A binder for this site on a BLUF domain-containing protein from Xanthomonas must reconcile different kinds of chemistry. An exposed strand edge offers backbone hydrogen bonds, while the neighbouring helices mix hydrocarbon patches with charged and polar groups that are costly to strip of water.

Target sequence: MKNLPLYAVAYVSEVRRPMSVAEIDRLLVSASARNGQLGVTGVLLHDGLRFFQYIEGAPANVREIYDRIKLSSRHDLIAEVYNGPITERHFPGWQMACRKVEIGSIVQISAQRWDRTRIALAAAGTKPEAIRQLLAFWDES

Starting design, a minibinder of 65 residues: MKELAFMLIRDGKEFIIESPKDLKELDKQYEDVKKNTKDEDYYKLFKAYYEAQKNIDKLSPDYYI

Here is the predicted structure of the unmutated complex.
Amino acid sequence: MKNLPLYAVAYVSEVRRPMSVAEIDRLLVSASARNGQLGVTGVLLHDGLRFFQYIEGAPANVREIYDRIKLSSRHDLIAEVYNGPITERHFPGWQMACRKVEIGSIVQISAQRWDRTRIALAAAGTKPEAIRQLLAFWDES
Amino acid sequence: MKELAFMLIRDGKEFIIESPKDLKELDKQYEDVKKNTKDEDYYKLFKAYYEAQKNIDKLSPDYYI
């Protein structure tokens, strides 16, 4: 039996200037296109000023994407929540599942809070309803 | 074979775009969207998605997020 290794990164970043809805939409679909090409899956929250993103996939591909993210001139990373191996995908089938959240609501997340969210999602599955529930959990804190 | 999708939830709306298997399927999706979509926000999002997929090798490094 062959178990291919998997890797994940989760981070918070802050844009250097406010972005319009159209600018953010273009960023999201462009990032999603690259994720799809590289077999990367994940979730993203944004509030217009900050992003939280979790990405997962083959280690070389996740590291390549993350290296590029760190070099982007559009935002600065302010927290790395997770960077390491994982045993299974948590968002299979979602090259990117995104939600716009209320402005100012992405201020801080800990590795422990993210671990609890990830565990709750695994229990809820990967259907669209489960993804909507995960994204709603963000608002309850 | 597992299919991939993009989902965006904002402003009370949910948008889902299923990832095409190749450029031929992408073109077919776009023609269908142009003919059948009545939601202007979905059309604009899909058009941006289409352009990103068509030009993936030319994407600026600044589009990494």

The starting binder pairs its first strand with that edge, rests its second helix against a target helix, and extends its C-terminal tail into a largely nonpolar recess. All structures and binding outcomes here are computed predictions, not laboratory measurements. Each candidate is made from, and compared with, the best design so far, called the incumbent.

## Candidate 1: strand and loops

With Ala5→Met/Ile9→Tyr/Ser19→Leu/Ile56→Asp, predicted binding goes down. In the loop after the binder's second helix, Asp56 gives up contact with target Ala33, Arg34 and Gln37. Leu19 cannot make serine's hydrogen bond to target Gln95, and Tyr9 keeps its strand pairing but leaves target Arg132. These losses plausibly outweigh a new backbone bond from Met5 to target Met96.

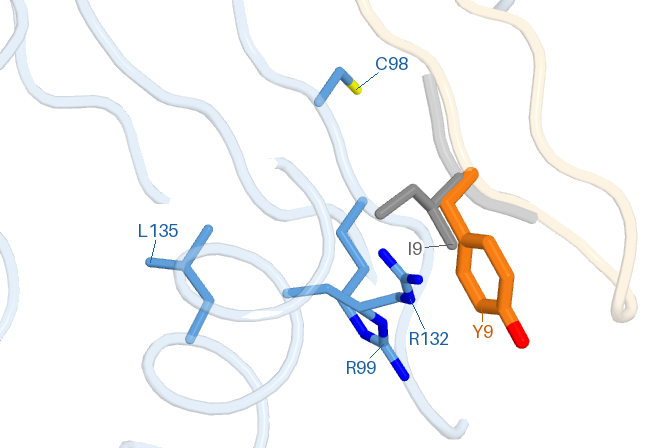
Ile9→Tyr, with the old side chain gray, the new one orange, and target Cys98, Arg99, Arg132 and Leu135 blue. In every panel, a dashed line is a polar contact in that particular model; the text goes by what most predictions agree on, which may be fewer bonds.

## Candidate 2: position 6

Think of Phe6→Val as a downgrade to predicted binding. From the binder's first strand, the ring reaches target Leu28, Val29, Ser32, Met96 and Cys98, whereas valine meets only Ser32 and Gln95. With the strand seated this way, the smaller side chain probably leaves nonpolar surface uncovered.

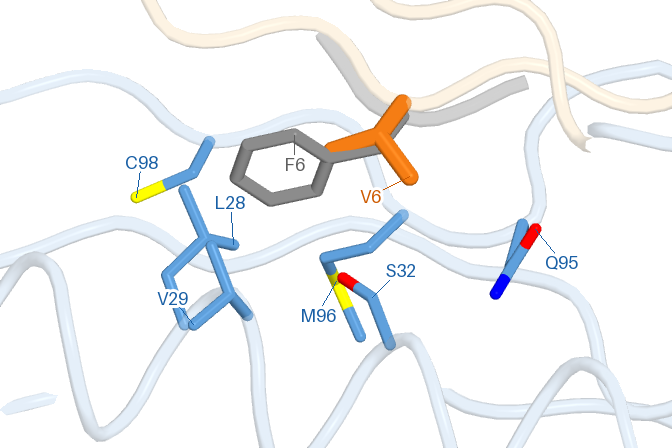
Phe6→Val among target Leu28, Val29, Ser32, Gln95, Met96 and Cys98.

## Candidate 3: position 56

Variant Ile56→Val, modelled against the target, shows a gain in affinity. Valine stays against target Ala33 and Gln37 and trades a backbone hydrogen bond to Arg34 for packing, while binder Asp57 gains a hydrogen bond to target Gln37. The shorter side chain may let the loop settle more comfortably. This candidate becomes the incumbent.

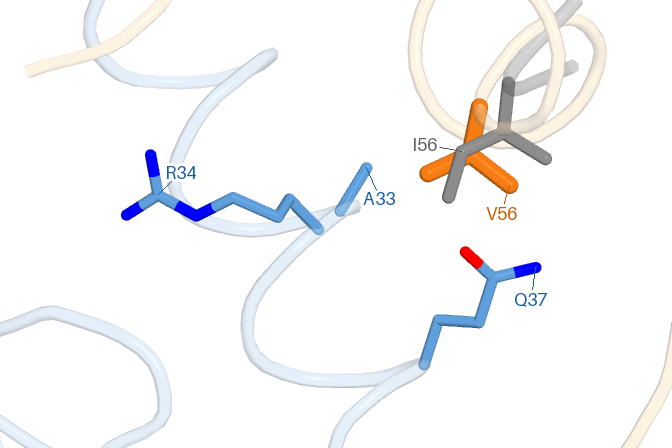
Ile56→Val beside target Ala33, Arg34 and Gln37.

## Candidate 4: position 7

The Met7→Gln variant's predicted affinity seems about the same as the incumbent's. This strand residue keeps its backbone pairing, loses target Ile131 and hydrogen-bonds to target Trp138. A polar contact apparently compensates for a nonpolar one, and the change is not kept.

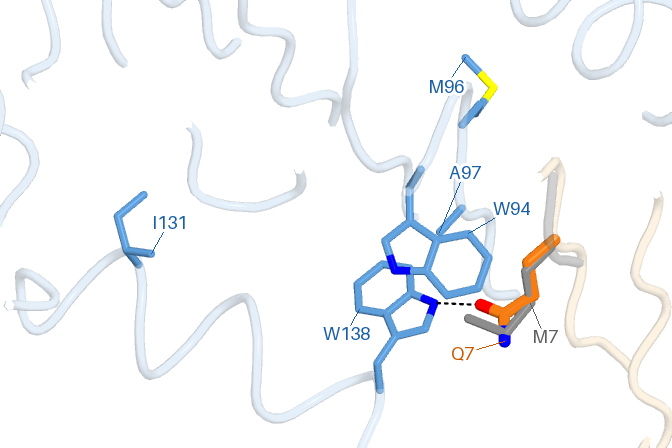
Met7→Gln with target Trp94, Met96, Ala97, Ile131 and Trp138.

## Candidate 5: strand and helix

Under Leu4→Glu/Met7→Val/Leu8→Phe/Gln53→Lys, computed binding falls sharply. Glu4 only grazes target Gly93 and Gln95, against which leucine rests, and Val7 falls short of target Ile131. Phe8 adds contact with target Val29, and Lys53 stays on target Ala33. Poorer packing along the strand is a possible cause, but no single change can be blamed.

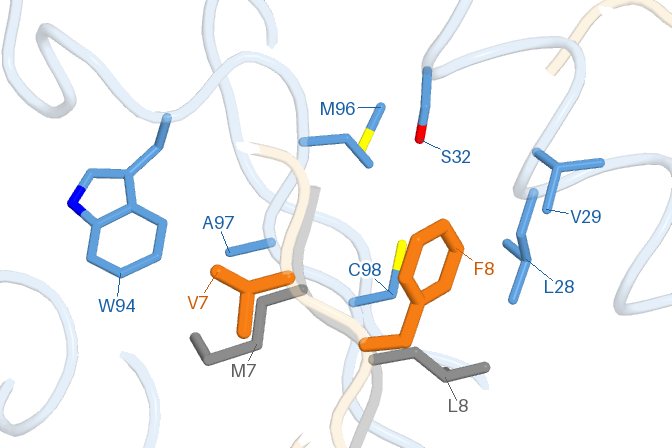
Met7→Val/Leu8→Phe near target Leu28, Val29, Trp94, Ala97 and Cys98.

## Candidate 6: position 6 again

Consider Phe6→Val, now alongside Val56, a downgrade to modelled binding. The ring's contacts with target Leu28, Val29, Ser32 and Met96 give way to contact with Gln95 alone, again suggesting unfilled space in this arrangement.

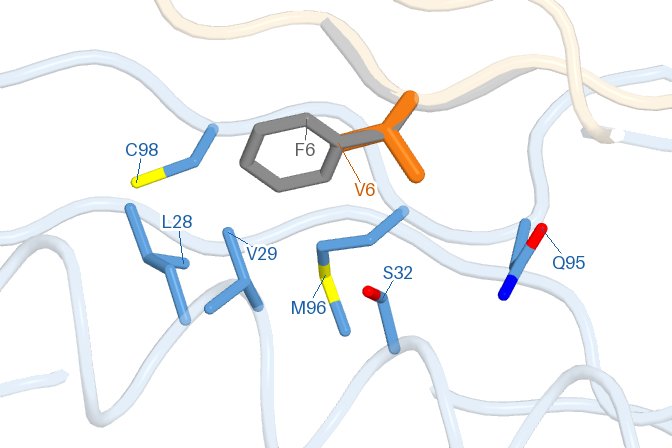
Phe6→Val with target Leu28, Val29, Ser32, Gln95 and Met96.

## Candidate 7: position 18

Variant Glu18→Lys shows essentially no change in predicted affinity. Neither side chain on the binder's second strand holds a lasting contact with the target, which probably explains why charge reversal is tolerated. The incumbent stands.

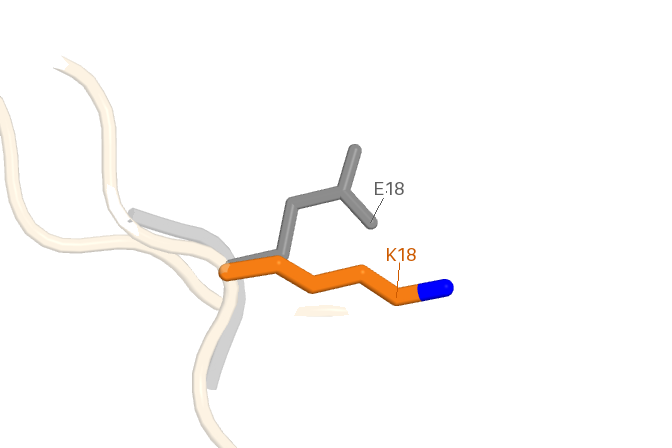
Glu18→Lys, with no target residue near enough to draw.

## Candidate 8: position 3

Seemingly, the Glu3→Asn variant matches the incumbent in computed affinity. Either residue, in the binder's opening loop, merely brushes target Gly93, so the charge appears to matter little. The change is set aside.

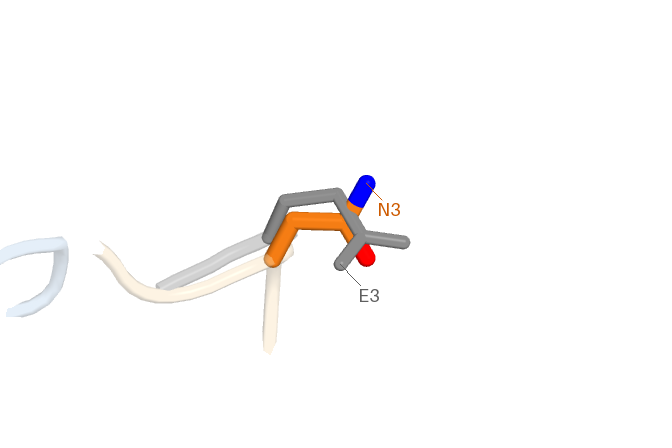
Glu3→Asn, with no target residue within drawing range.

## Candidate 9: strand and tail

With Phe6→Tyr/Met7→Val/Leu59→His/Tyr64→Gln, expected binding declines. Tyr6 preserves the ring's packing, but Val7 loses target Ile131. In the tail, Gln64 leaves target Arg34 and His75 and hydrogen-bonds to Ala31 and Asn35, while the His59 backbone bonds to target Arg68. The new polar contacts may not repay the lost packing and the cost of shedding water.

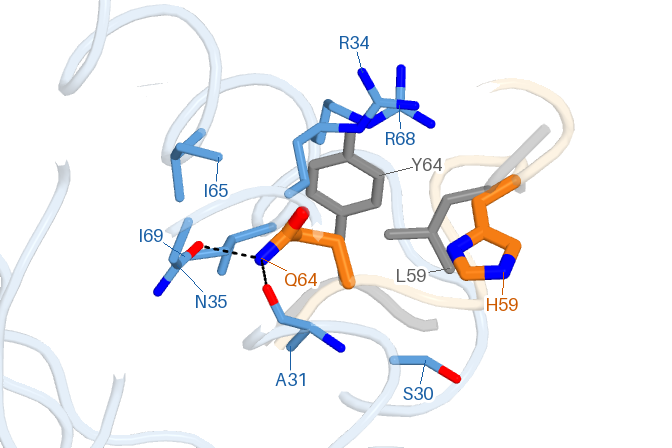
Tyr64→Gln/Leu59→His near target Ser30, Ala31, Arg34, Asn35 and Arg68.

## Candidate 10: position 65

Think of Ile65→Trp as a step down in predicted binding. The binder's terminal isoleucine sits among target Leu27, Leu44, Phe51 and His75. Tryptophan retains these, adds target Ser72 and Arg74, and hydrogen-bonds to Tyr11. However, binder Tyr64 loses target Ile69 and His75, suggesting that the large ring is accommodated at its neighbour's expense.

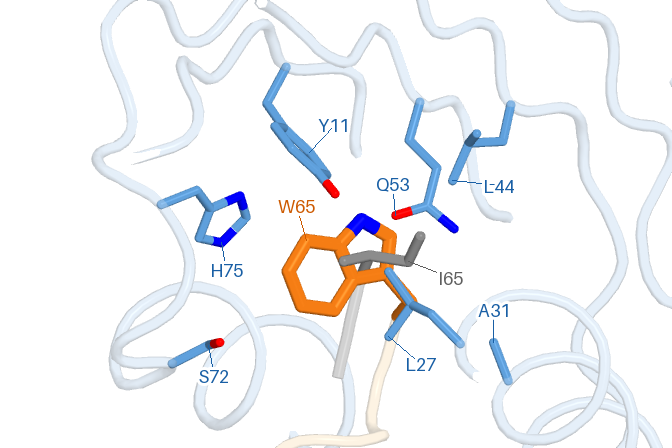
Ile65→Trp among target Tyr11, Leu27, Leu44, Gln53, Ser72 and His75.

## Candidate 11: N-terminal region and loop

Variant Lys2→Ile/Ala5→Glu/Met7→Ile/Asp57→Ile, modelled against the target, shows a large loss in affinity. Ile57 cannot supply aspartate's hydrogen bond to target Gln37, and Ile7 misses target Ile131. Glu5 remains paired but brings a charge beside target Trp94, another possible cost. Position 2 stays peripheral.

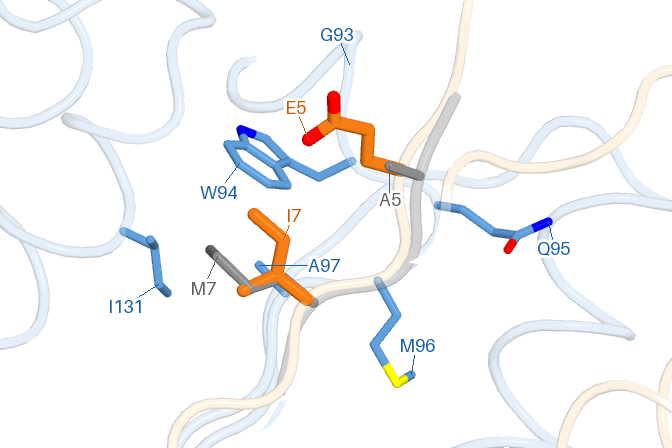
Met7→Ile/Ala5→Glu along target Gly93 to Ala97, with Ile131.

## Candidate 12: helix and tail

The Tyr49→His/Gln53→Ser/Val56→Ala/Tyr64→Val variant's predicted affinity appears lower than the incumbent's. Every side chain shrinks. His49 still meets target Val29, but Ser53 scarcely reaches target Ala33 and Ala56 loses target Arg34. Val64 exchanges target Arg34, Ile65, Arg68, Ile69 and His75 for Leu27 and Arg74. Thinner packing overall is a likely explanation.

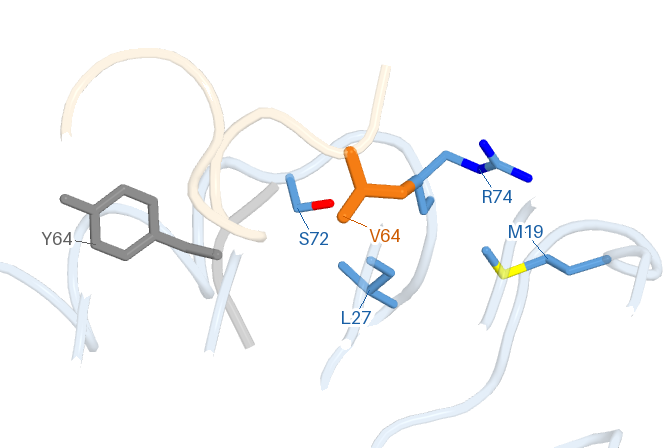
Tyr64→Val, with the old binder laid onto the new pose, near target Met19, Leu27, Ser72 and Arg74.

## Candidate 13: positions 3, 5, 7 and 56

With Glu3→Asn/Ala5→Asn/Met7→Tyr/Val56→Pro, modelled binding goes down. The strand stays paired and Tyr7 adds target Pro128, but Pro56 loses target Ala33 and Arg34. Binder Asp57 and Ser19 also lose their hydrogen bonds to target Gln37 and Gln95. Proline's constrained backbone may unsettle the loop, although its effect is not isolated.

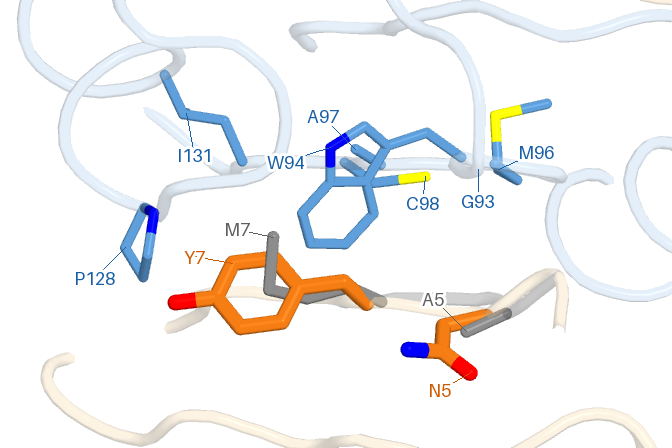
Met7→Tyr/Ala5→Asn near target Gly93, Trp94, Met96, Pro128 and Ile131.

## Candidate 14: position 61

Regard Pro61→Lys as neutral for predicted binding. Both residues only skim target Arg68, Leu71 and Ser72, so this tail position seems permissive. The incumbent keeps its proline.

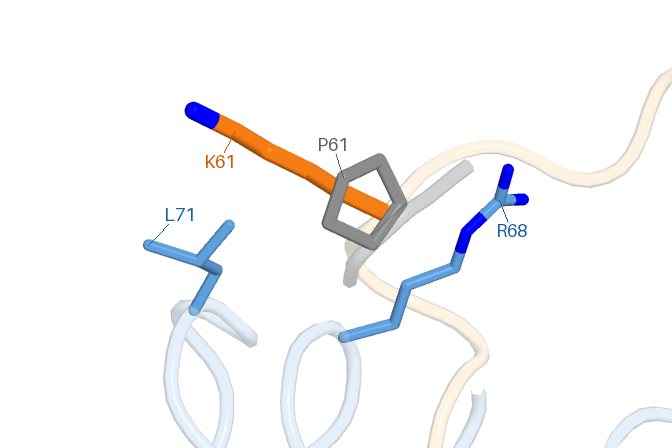
Pro61→Lys beside target Arg68 and Leu71.

## Candidate 15: across the interface

Variant Ile9→Asp/Leu45→Lys/Asp57→His/Ile65→Gln shows a steep loss in computed affinity. In the incumbent, Ile9 lies against target Arg99 and Arg132, Leu45 meets target Asp25, Asp57 bonds to target Gln37, and Ile65 occupies the recess. Replacing hydrocarbon with polar groups could undermine this packing, but the variant cannot be placed reliably, so its contacts are unknown.

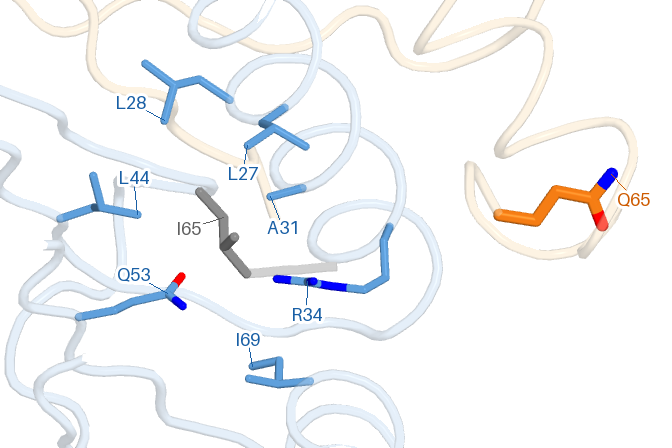
Ile65→Gln, laid onto the earlier design's pose, near target Leu27, Arg34, Leu44 and Gln53.

## Candidate 16: position 49 and the tail

The Tyr49→Val/Asp62→Asn/Tyr63→Arg/Ile65→Gln variant's predicted affinity seems far below the incumbent's. The original side chains contact target Val29, Ser73, Arg26 and Leu27, and fill the recess. Again the new pose is too uncertain to interpret. Ile65→Gln is common to both uncertain complexes, which makes it a suspect without proving it responsible.

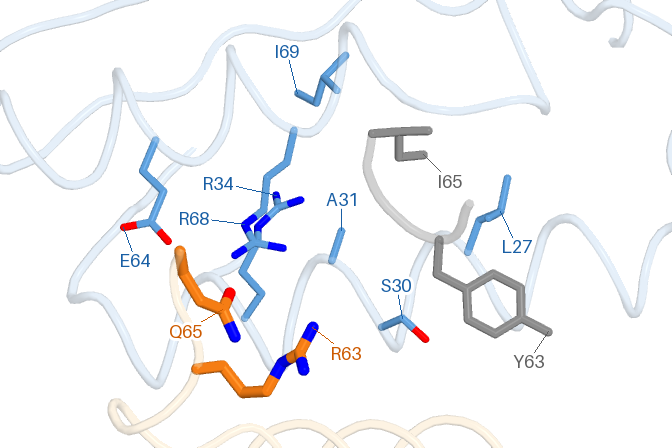
Ile65→Gln/Tyr63→Arg, laid onto the earlier design's pose, near target Leu27, Ser30, Arg34, Arg68 and Ile69.

## Candidate 17: positions 3, 6, 7 and 53

With Glu3→Asn/Phe6→Val/Met7→Gln/Gln53→Lys, predicted binding goes up. The start of the binder's strand reseats: Leu4 now forms backbone bonds with target Gly93 and Gln95, while Ala5 leaves target Gly93 and Trp94 and bonds to Ser32. Val6 touches only target Leu28, a contact it lacks as a lone change. Gln7 gives up target Ala97 and Ile131, hydrogen-bonds to Trp94 and lies against Trp138. Asn3 and Lys53 keep their predecessors' contacts.

Separately, Val6 is unfavourable, Asn3 and Gln7 are neutral, and Lys53 is untested. The gain therefore belongs to the combination, perhaps because the reseated strand suits a smaller residue at position 6. All four changes enter the incumbent.

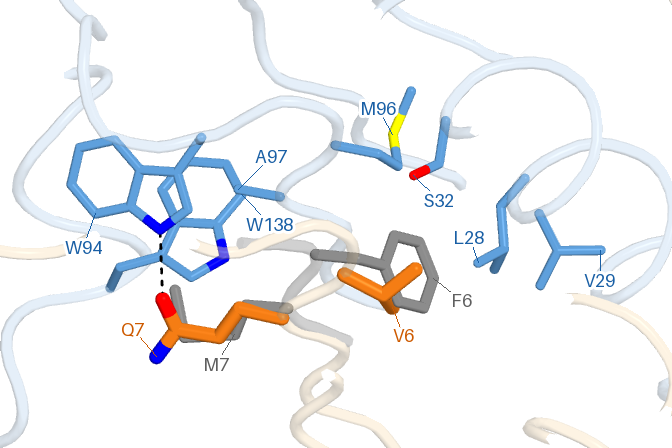
Met7→Gln/Phe6→Val among target Leu28, Ser32, Trp94, Met96 and Trp138.

## Candidate 18: position 53

Think of Lys53→Trp as a major downgrade to expected binding. On the binder's second helix, tryptophan still meets target Ala33 and adds a backbone hydrogen bond to target Gln37. These contacts do not explain the drop, and lysine stays.

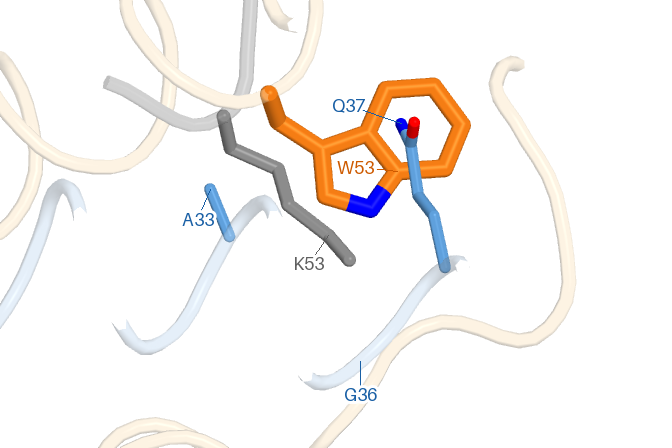
Lys53→Trp beside target Ala33, Gly36 and Gln37.

## What the target asks of a binder

The best design is candidate 17, which carries Glu3→Asn/Phe6→Val/Met7→Gln/Gln53→Lys/Ile56→Val and is predicted to bind far better than the start, with a confidently modelled interface.

Final sequence: MKNLAVQLIRDGKEFIIESPKDLKELDKQYEDVKKNTKDEDYYKLFKAYYEAKKNVDKLSPDYYI

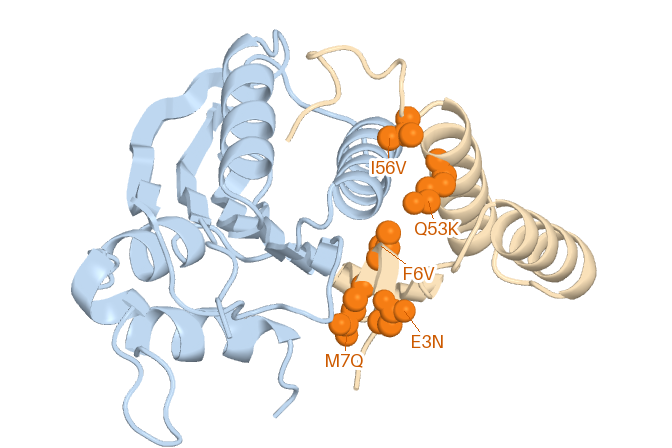
The final complex, with the target pale blue, the binder pale orange, and side chains that differ from the start as orange spheres.

The predictions favor a binder strand, residues 4 to 9, paired by its backbone to the target from Gly93 to Lys100. Its side chains are best chosen together: phenylalanine is preferred at position 6 in the original arrangement, while valine serves in the reseated one, where Gln7 meets target Trp94 and Trp138. The best design retains nonpolar Leu4, Leu8 and Ile9, followed by Arg10 and Asp11 in salt bridges with target Asp25 and Lys100.

Against the target helix, the favored binder presents Leu45, Tyr49 and Ala52 to target Val29, with a compact valine at position 56 and a hydrogen-bonding aspartate at 57. Its tail keeps aromatic Tyr63 and Tyr64 and a medium-sized aliphatic Ile65 for the recess. Binder positions 3, 18 and 61 tolerate the changes tried.

The predictions argue against tryptophan at binder position 53 or 65. Less certainly, since the evidence comes from combined changes, they discourage polar replacements at 65, smaller residues at 64, aspartate or proline at 56, valine or isoleucine at 7, and acidic residues within the paired strand.